The starting design was a 79-residue minibinder that sat with its third strand alongside an exposed strand of the target, a bacterial SIR2-like domain-containing protein. All structures and binding effects reported here were computed, not measured.

Target sequence: MEKVTYILGAGFSAPLGLPVMSNFLFKSKDMYYENQDTYTHFKKVFDSIESLSISKNYYNSNLFNIEEILSLTEMMDFLDGKKLSEAFTKYIADVISYHTPQMKPYDGGALPGNWYDFVFGSSGPLTKYGYFVGNLLRMTFCEGRKAKALPGSDEREFHAAVSKEESIRYSVLTMNYDLVLENVASFVKNHFVTDGTLSFEKSNYDPEWELCHLSKLHGCLEGGIIVPPTWAKGTHPQVVPAWKTAYQVLRDTNHIRFIGYSLPESDSYIKYLLKSAVVGCKHLKTIDVICLDPDGSVKTRFDDLLEFGYYRFKNVSVTDYLDSLVRTTQEIRRNNYGNRTTITMNSLEKVHAAFWASK

Starting binder sequence: MSEPRRMTFEELKELLPDLILRIDDDGVYVFIFDPDVDIDIVENNEDRVVIRIEDGDYIYYVFVDKDGNIEVERYPRDN

Computed backbone of the complex, before any changes:
């Protein structure tokens, strides 16, 4: 059984219009000026950022990385007794929530004869992320039959479950606070008949990897938990289970795949988490990195971190990776009579291999 | 056509444990996740619903009357 771990950064969600470090302030100001009455707490954040930028020694073109500002506000709260970090936490949650799209149900009413093309709703920005989550959770979709009482017709009812035949297992570690992955899983559970197994394991380590782990190392919008990446933050009670699970996942994984993670200097704990999990590990076969890197600085940071002999780096958008998944035919089976169709989300390994064979 | 083996729905569930059959006021629902199992509704009238289920070895006919009673007949495949 091969075990694959995806490590996601802000670049994973950015194509959906979610903010990244460099544009967070800009996107939040657009929100504020569109509805100042709803976002009155943003002014306190903006005033704090302006105050911090008065010193020329700390000023840059984007003022500050938002995680650096959060770390500074926590220090100021500790030293001065101000409640800036609470305001920053609410501000970050509001900005991310506002920019997180929802999956759109199929807009034609009843699903058509090619229903398997719409398991992730009508075409929209989350559709490609649907195929990604579908593969991570090993989703399979199948139609059932209902014989209506009168006038003696039948109709279809659609099911989703975890495929038992797939030998690959996936886990996810993410630096993101957003609910992009969770929202896809919830959409499927709300629109298909399920036995309740189509969800990420967020709390406990499953050594068999029958469940797909989702460890949110910086916290989650659900519950309002946003933790800056510092060495001490792994001891924050609300993220300790995620850190412990991530450690076990990394010790047992055969492959690590970074997507949209720029390895920012503020995330120094990632270096220690990776190094501590890999010590004495005999299972790790590959490390692959997919990230936009127009100036080469991301690759330089990964080169400095990884002295692994066969690590690979591709300077491309996550969109190219996910679009390849949408374009690749999933396994579609039809019965001998052609009146029953099953679709299984099992193409991710083929897509990944082809992606690295190109260019 | 070969002689059928009559069997209970519980016996069918032992052979096809993932089979779902629901009977309610709106109708009769049948489903299984196994992609190699064929399901077809071959009769649906005021007296009964008849469901044909085919796996690699057998053909099953599931008879559901208007009172919700279930009878099952199993035939070997003639391929």
């Amino acid at each position: 059984m091969e075990k694959v771990t995806y490590i996601l950064g802000a670049g994973f969600s950015a194509p959906l219009g979610l903010p990244v470090m460099s544009n967070f302030l800009f996107k939040s100001k657009d929100m504020y000026y569109e509805n100042q009455d709803t976002y009155t707490h943003f002014k306190k954040v903006f005033d704090s950022i302006e105050s911090l930028s008065i010193s020329k020694n700390y000023y840059n073109s984007n003022l500050f990385n938002i995680e650096e500002i959060l770390s500074l506000t926590e220090m100021m709260d500790f030293l001065d007794g101000k409640k800036l970090s609470e305001a920053f936490t609410k501000y970050i949650a509001d900005v991310i929530s506002y920019h997180t799209p929802q999956m759109k149900p199929y807009d034609g009413g009843a699903l058509p004869g090619n229903w398997y093309d719409f398991v992730f709703g009508s075409s929209g920005p989350l559709t490609k992320y649907g195929y990604f989550v579908g593969n991570l959770l090993r989703m399979t979709f199948c139609e059932g039959r209902k014989a209506k009482a009168l006038p003696g017709s039948d109709e279809r009812e659609f099911h989703a479950a975890v495929s038992k035949e797939e030998s690959i297992r996936y886990s996810v570690l993410t630096m993101n606070y957003d609910l992009v992955l969770e929202n896809v899983a919830s959409f499927v559970k709300n629109h298909f008949v399920t036995d309740g197994t189509l969800s990420f394991e967020k709390s406990n380590y499953d050594p068999e990897w029958e469940l797909c782990h989702l460890s949110k190392l910086h916290g989650c919008l659900e519950g309002g938990i946003i933790v800056p990446p510092t060495w001490a933050k792994g001891t924050h009670p609300q993220v300790v289970p995620a850190w412990k699970t991530a450690y076990q996942v990394l010790r047992d994984t055969n492959h690590i795949r970074f997507i949209g993670y720029s390895l920012p200097e503020s995330d120094s704990y990632i270096k220690y988490l990776l190094k501590s999990a890999v010590v004495g590990c005999k299972h790790l076969k590959t490390i692959d990195v997919i990230c936009l890197d127009p100036d080469g600085s991301v690759k330089t940071r990964f080169d400095d971190l990884l002295e692994f002999g066969y690590y690979r780096f591709k300077n491309v958008s996550v969109t190219d990776y996910l679009d390849s998944l949408v374009r690749t035919t999933q396994e579609i089976r039809r019965n001998n009579y052609g009146n029953r169709t099953t679709i299984t989300m099992n193409s991710l390994e083929k897509v990944h291999a082809a992606f690295w064979a190109s260019k | 056509m070969s002689e059928p083996r009559r069997m209970t729905f519980e016996e069918l569930k032992e052979l096809l444990p993932d089979l779902i059959l629901r009977i309610d006021d709106d109708g009769v629902y049948v489903f299984i996740f196994d992609p190699d199992v064929d399901i077809d509704i071959v009769e649906n009238n005021e007296d009964r619903v008849v469901i044909r289920i085919e796996d690699g070895d057998y053909i099953y006919y599931v008879f559901v009357d208007k009172d919700g009673n279930i009878e099952v007949e199993r035939y070997p495949r003639d391929n």

Binder Asp26, Val28 and Val30 formed backbone hydrogen bonds with target Ala149, Ala147 and Arg145, respectively. Binder Tyr29, Phe31 and Phe33 lay across the target's strands near His159, while Asp24 and Asp26 formed salt bridges with target Lys146. This design was the first running best.

Ile32Ser and Ile39Phe, applied together, yielded a looser predicted binder. Loop residue Ile32 had made a backbone hydrogen bond to target Arg340, and Ile39, on the fourth strand, had only grazed target Asn335 and Asn339. The mutant could not be placed reliably, leaving the cause unclear.

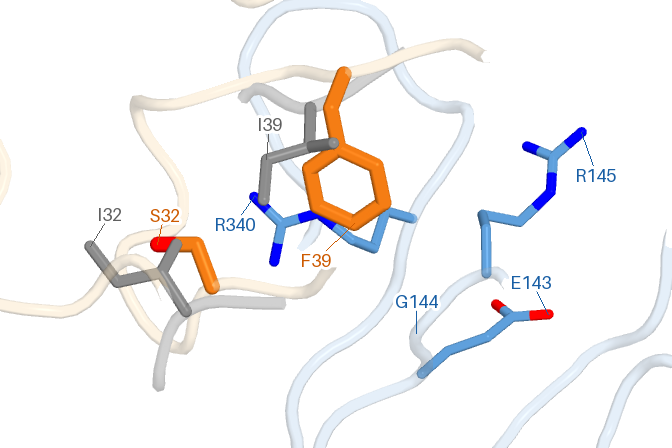
Ile32Ser and Ile39Phe near target Arg145 and Arg340, with old side chains gray, new ones orange and target residues blue. Dashes in these pictures mark polar contacts in a single prediction; some don't hold up in repeat predictions, and the text doesn't count them.

With Asn45Thr in place, the binder was predicted to underperform the running best. Asn45, on the fourth strand, had no consistent target contact and the mutant's pose was uncertain, so contacts did not explain the decline.

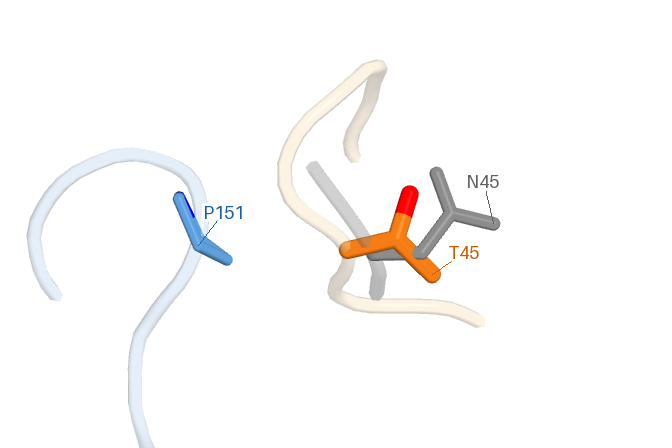
Asn45Thr near target Pro151.

For Val28Gln with Pro35Ser, the prediction was a decline from the running best. Val28 had paired with target Ala147, and loop residue Pro35 had rested against target Arg333. No dependable pose emerged. Losing a strand-favoring valine or a rigid proline might have unsettled the binding edge, but neither replacement was tested alone.

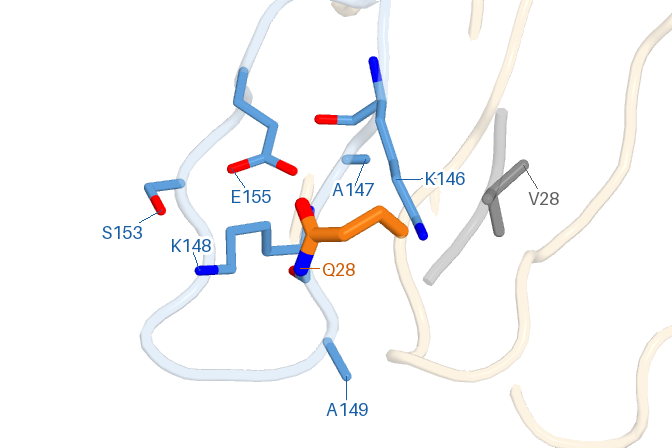
Val28Gln near target Lys146, Ala147 and Lys148, with the mutant laid onto the earlier design's pose.

When Phe31Tyr and Ile39Phe went into the binder, predicted affinity held about level. Phe31 had touched target Cys142, Glu143, Gly144 and His159, whereas tyrosine kept only Gly144 and His159. Phe39 reached target Arg145 and Arg340, and binder Asp18 gained a salt bridge to target Lys164, but binder Tyr29 lost its hydrogen bond to His159. Gains and losses may have cancelled, and the starting design stayed.

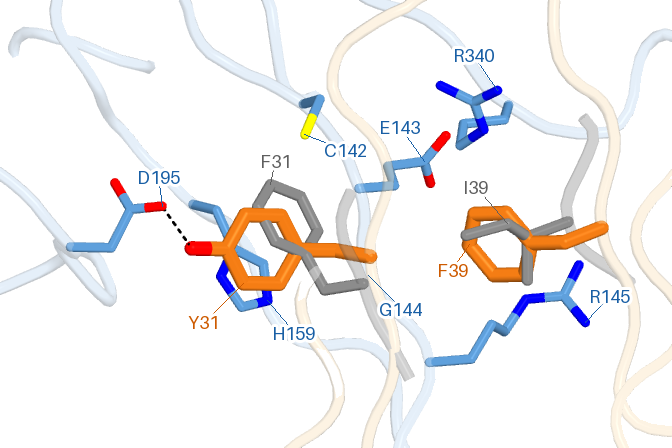
Phe31Tyr and Ile39Phe near target Cys142, Arg145, His159 and Arg340.

After Tyr29Ser and Asn44His, predicted affinity was higher. Tyr29 had spread over target Gly144 to Lys146, Glu157 and His159, while the small serine simply hydrogen-bonded to Glu157. On the fourth strand, Asn44 had already bonded to the backbone of target Lys148 and Ser153. Histidine fitted more broadly against that loop, bonding to the Lys148 and Gly152 backbone and to Asp154. Either replacement could have supplied the gain, and both were carried forward.

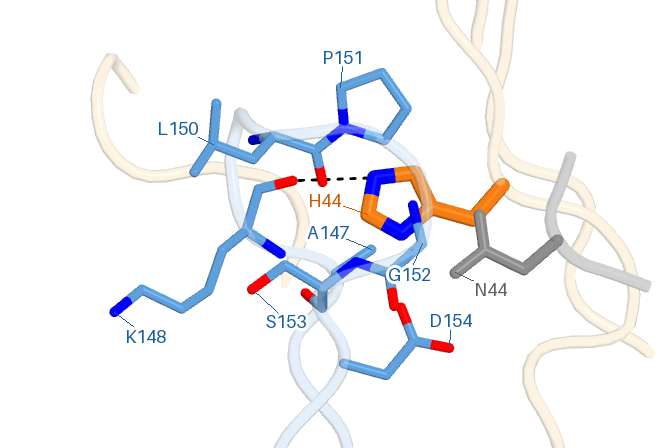
Asn44His beside the target stretch from Ala147 to Asp154.

The Ile41Arg mutant was predicted to lower affinity sharply. Ile41, on the fourth strand, had nestled against target Arg145, Lys146, Ala147 and Asp154. The mutant had no trustworthy pose, but a long, positive side chain plausibly fitted poorly on a small alanine with basic neighbors.

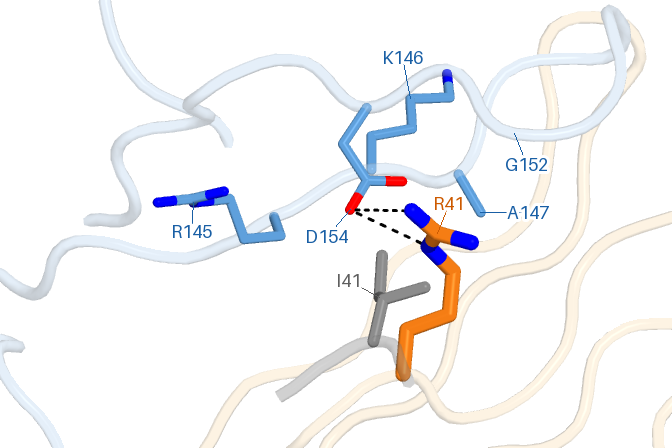
Ile41Arg near target Arg145, Lys146, Ala147 and Asp154.

Phe31Tyr, applied alone, yielded a much tighter predicted binder and was kept. Both rings lay against target Cys142 and His159, so the contacts did not explain the gain, although the hydroxyl may have suited a partly exposed site. Its earlier, neutral showing had come with Ile39Phe and before the changes at 29 and 44, suggesting that the benefit depended on context.

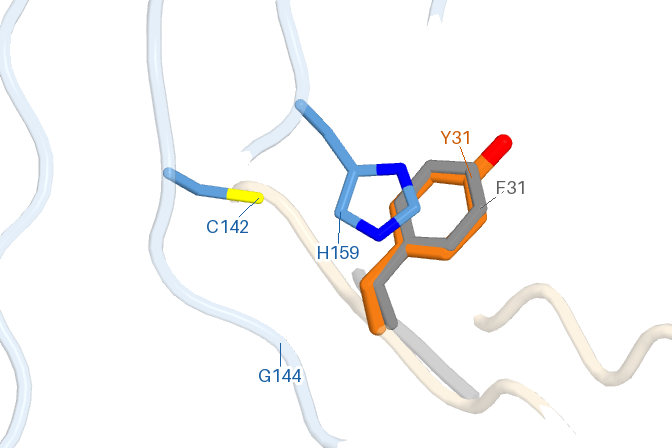
Phe31Tyr near target Cys142, Gly144 and His159.

With Asp26Glu and Phe33Val in place, the binder was expected to underperform the running best. In their loop, both acids at 26 bonded to the target Ala149 backbone, and glutamate added a salt bridge to Lys146. Phe33 had covered target Thr140 to Cys142 and His159 to Ala161, but valine reached only Thr140. Uncovering that largely nonpolar patch was the likelier cause, though it was not isolated.

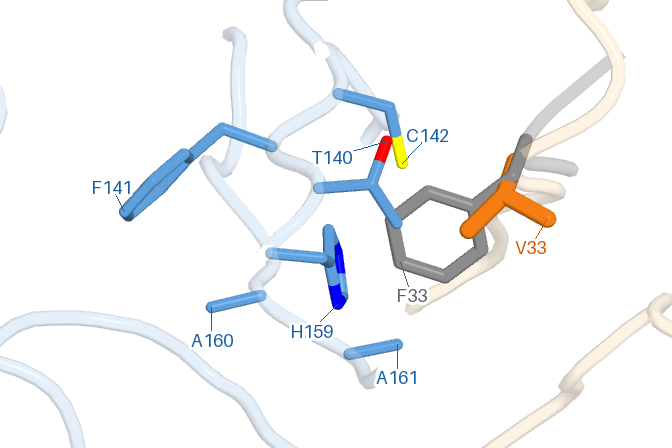
Phe33Val near target Thr140 to Cys142 and His159 to Ala161.

For Gly27Glu, the prediction was a steep decline. Gly27, on the pairing strand, had only brushed target Ala147 to Ala149. Glutamate pressed against target Lys146 and Lys148 without forming a salt bridge and came near the like-charged Glu157, while binder His44 lost its bond to Asp154. Crowding and repulsion probably outweighed any attraction to the lysines.

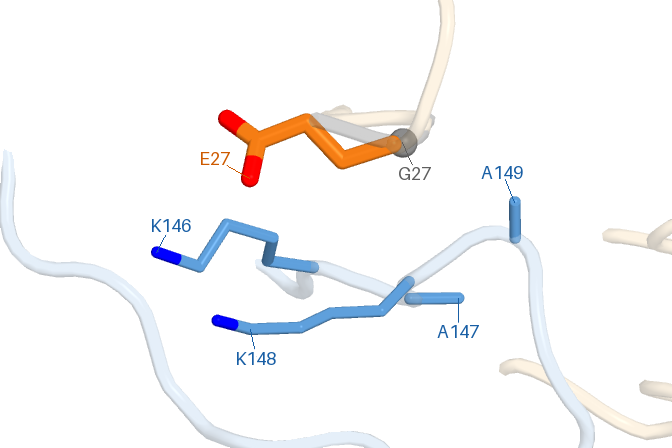
Gly27Glu near target Lys146 to Ala149.

When Ser29Asp and Tyr31Leu went in, predicted affinity fell heavily. Aspartate touched target Lys146 and hydrogen-bonded to His159, but it replaced serine's bond to Glu157 with a close approach of negative charges. Leucine still met target Cys142 and His159, though without tyrosine's flat ring or hydroxyl. The binder's His44 again lost its bond to Asp154. Either replacement could have been responsible.

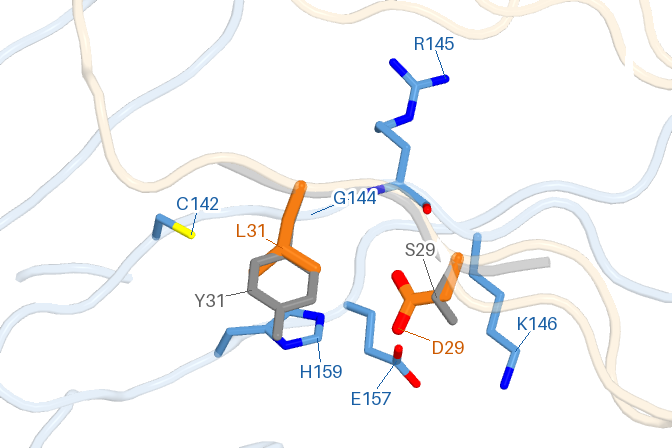
Ser29Asp and Tyr31Leu near target Cys142, Lys146, Glu157 and His159.

After Ile39Tyr and His44Asn, predicted affinity was about the same, and neither was kept. Tyrosine lay against target Arg145 and Arg340, which isoleucine had only skimmed. Asparagine bonded to the Lys148 and Ser153 backbone but gave up histidine's broad loop contact and its bond to Asp154, while binder Asp24 regained a salt bridge to Lys146. Histidine thus seemed dispensable, at least alongside Tyr39.

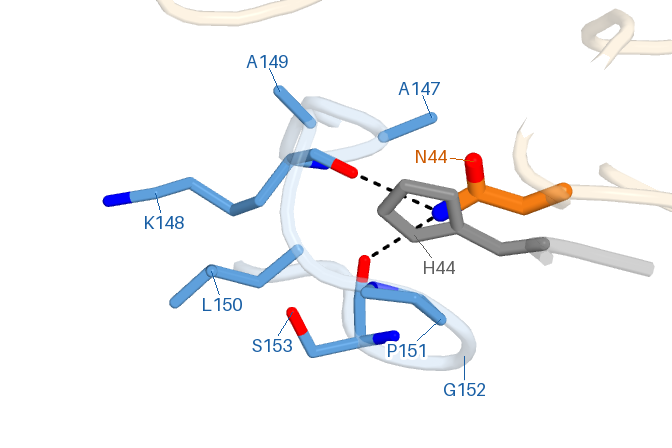
His44Asn beside the target stretch from Ala147 to Ser153.

The mutant carrying Asp26Asn and Val49Thr was predicted to lower affinity greatly. Asparagine kept the backbone bond to target Ala149 but removed a negative charge near Lys146. Val49, on the fifth strand, had rested on target Ala147, which the more polar threonine scarcely reached. Binder His44 also lost its hold on Lys148 and Asp154. Weaker electrostatic attraction, poorer nonpolar cover or both may have contributed.

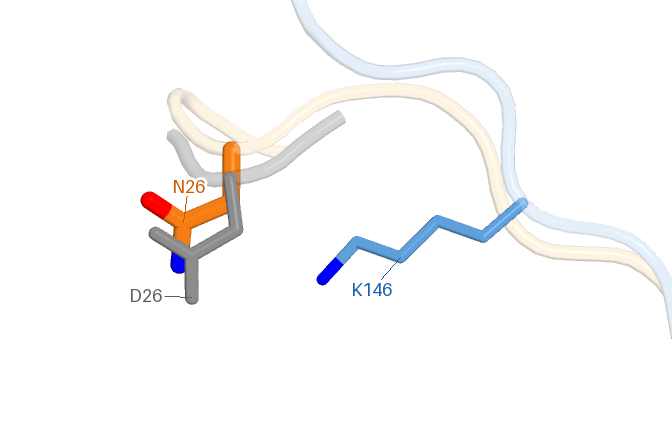
Asp26Asn near target Lys146.

Ile32Ser and Ile39Met, applied together, yielded a tighter predicted binder, and both were kept. Serine lost the backbone bond to target Arg340 and only grazed Cys142 and Thr342. Methionine, like isoleucine, made slight contact with Arg145. Binder Val30 now leaned on Arg145, while Pro35 left target Arg333. These shifts did not clearly explain the gain. Ile32Ser had also featured in the first, weaker mutant, so its partner or the background evidently mattered.

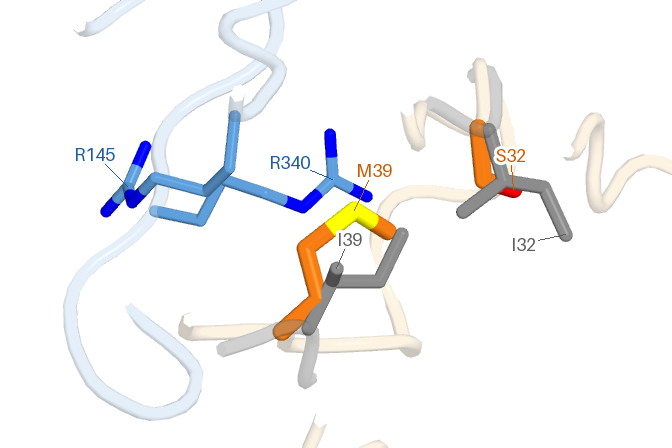
Ile32Ser and Ile39Met near target Arg145 and Arg340.

With Asp38Glu in place, the binder was predicted to match the running best, and the replacement was not kept. This fourth-strand position merely traded faint contact with target Arg340 for faint contact with Asn339, consistent with a peripheral site indifferent to the acid's length.

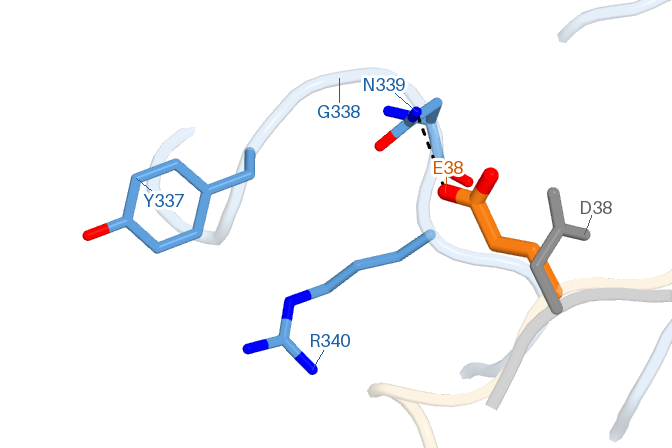
Asp38Glu near target Tyr337 to Arg340.

The best design overall carried Tyr29Ser, Phe31Tyr, Ile32Ser, Ile39Met and Asn44His. It was predicted to bind far better than the starting design, with a confidently modelled interface.

Final binder sequence: MSEPRRMTFEELKELLPDLILRIDDDGVSVYSFDPDVDMDIVEHNEDRVVIRIEDGDYIYYVFVDKDGNIEVERYPRDN

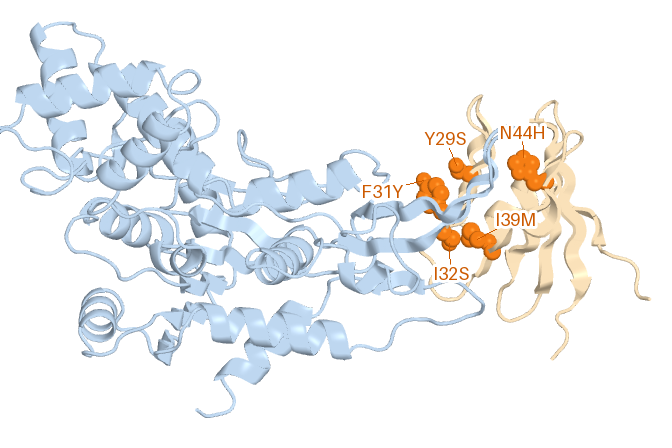
The final complex, with the target pale blue, the binder pale orange and side chains that differ from the start as orange spheres.

The predictions favored a binder that paired its backbone with target Arg145 to Ala149 through positions 26, 28 and 30. Around that pairing, they favored an acid at 26 near target Lys146, glycine at 27, valine at 28 and a small, neutral hydrogen-bond donor at 29 facing Glu157. Tyrosine at 31 against target Cys142 and His159 gave the clearest single gain, and Phe33 covered the adjoining patch. Nonpolar Ile41 and Val49 suited target Ala147, while histidine or asparagine at 44 could bond to the neighboring loop's backbone. Positions 38 and 39 looked more permissive, with Met39 and Ser32 favored as a pair.

The predictions argued against glutamate at 27 and arginine at 41 and, for no evident reason, threonine at 45. On the weaker evidence of paired replacements, they also discouraged an acid at 29, losing the ring at 31 or 33, neutralizing 26 and making 28 or 49 polar.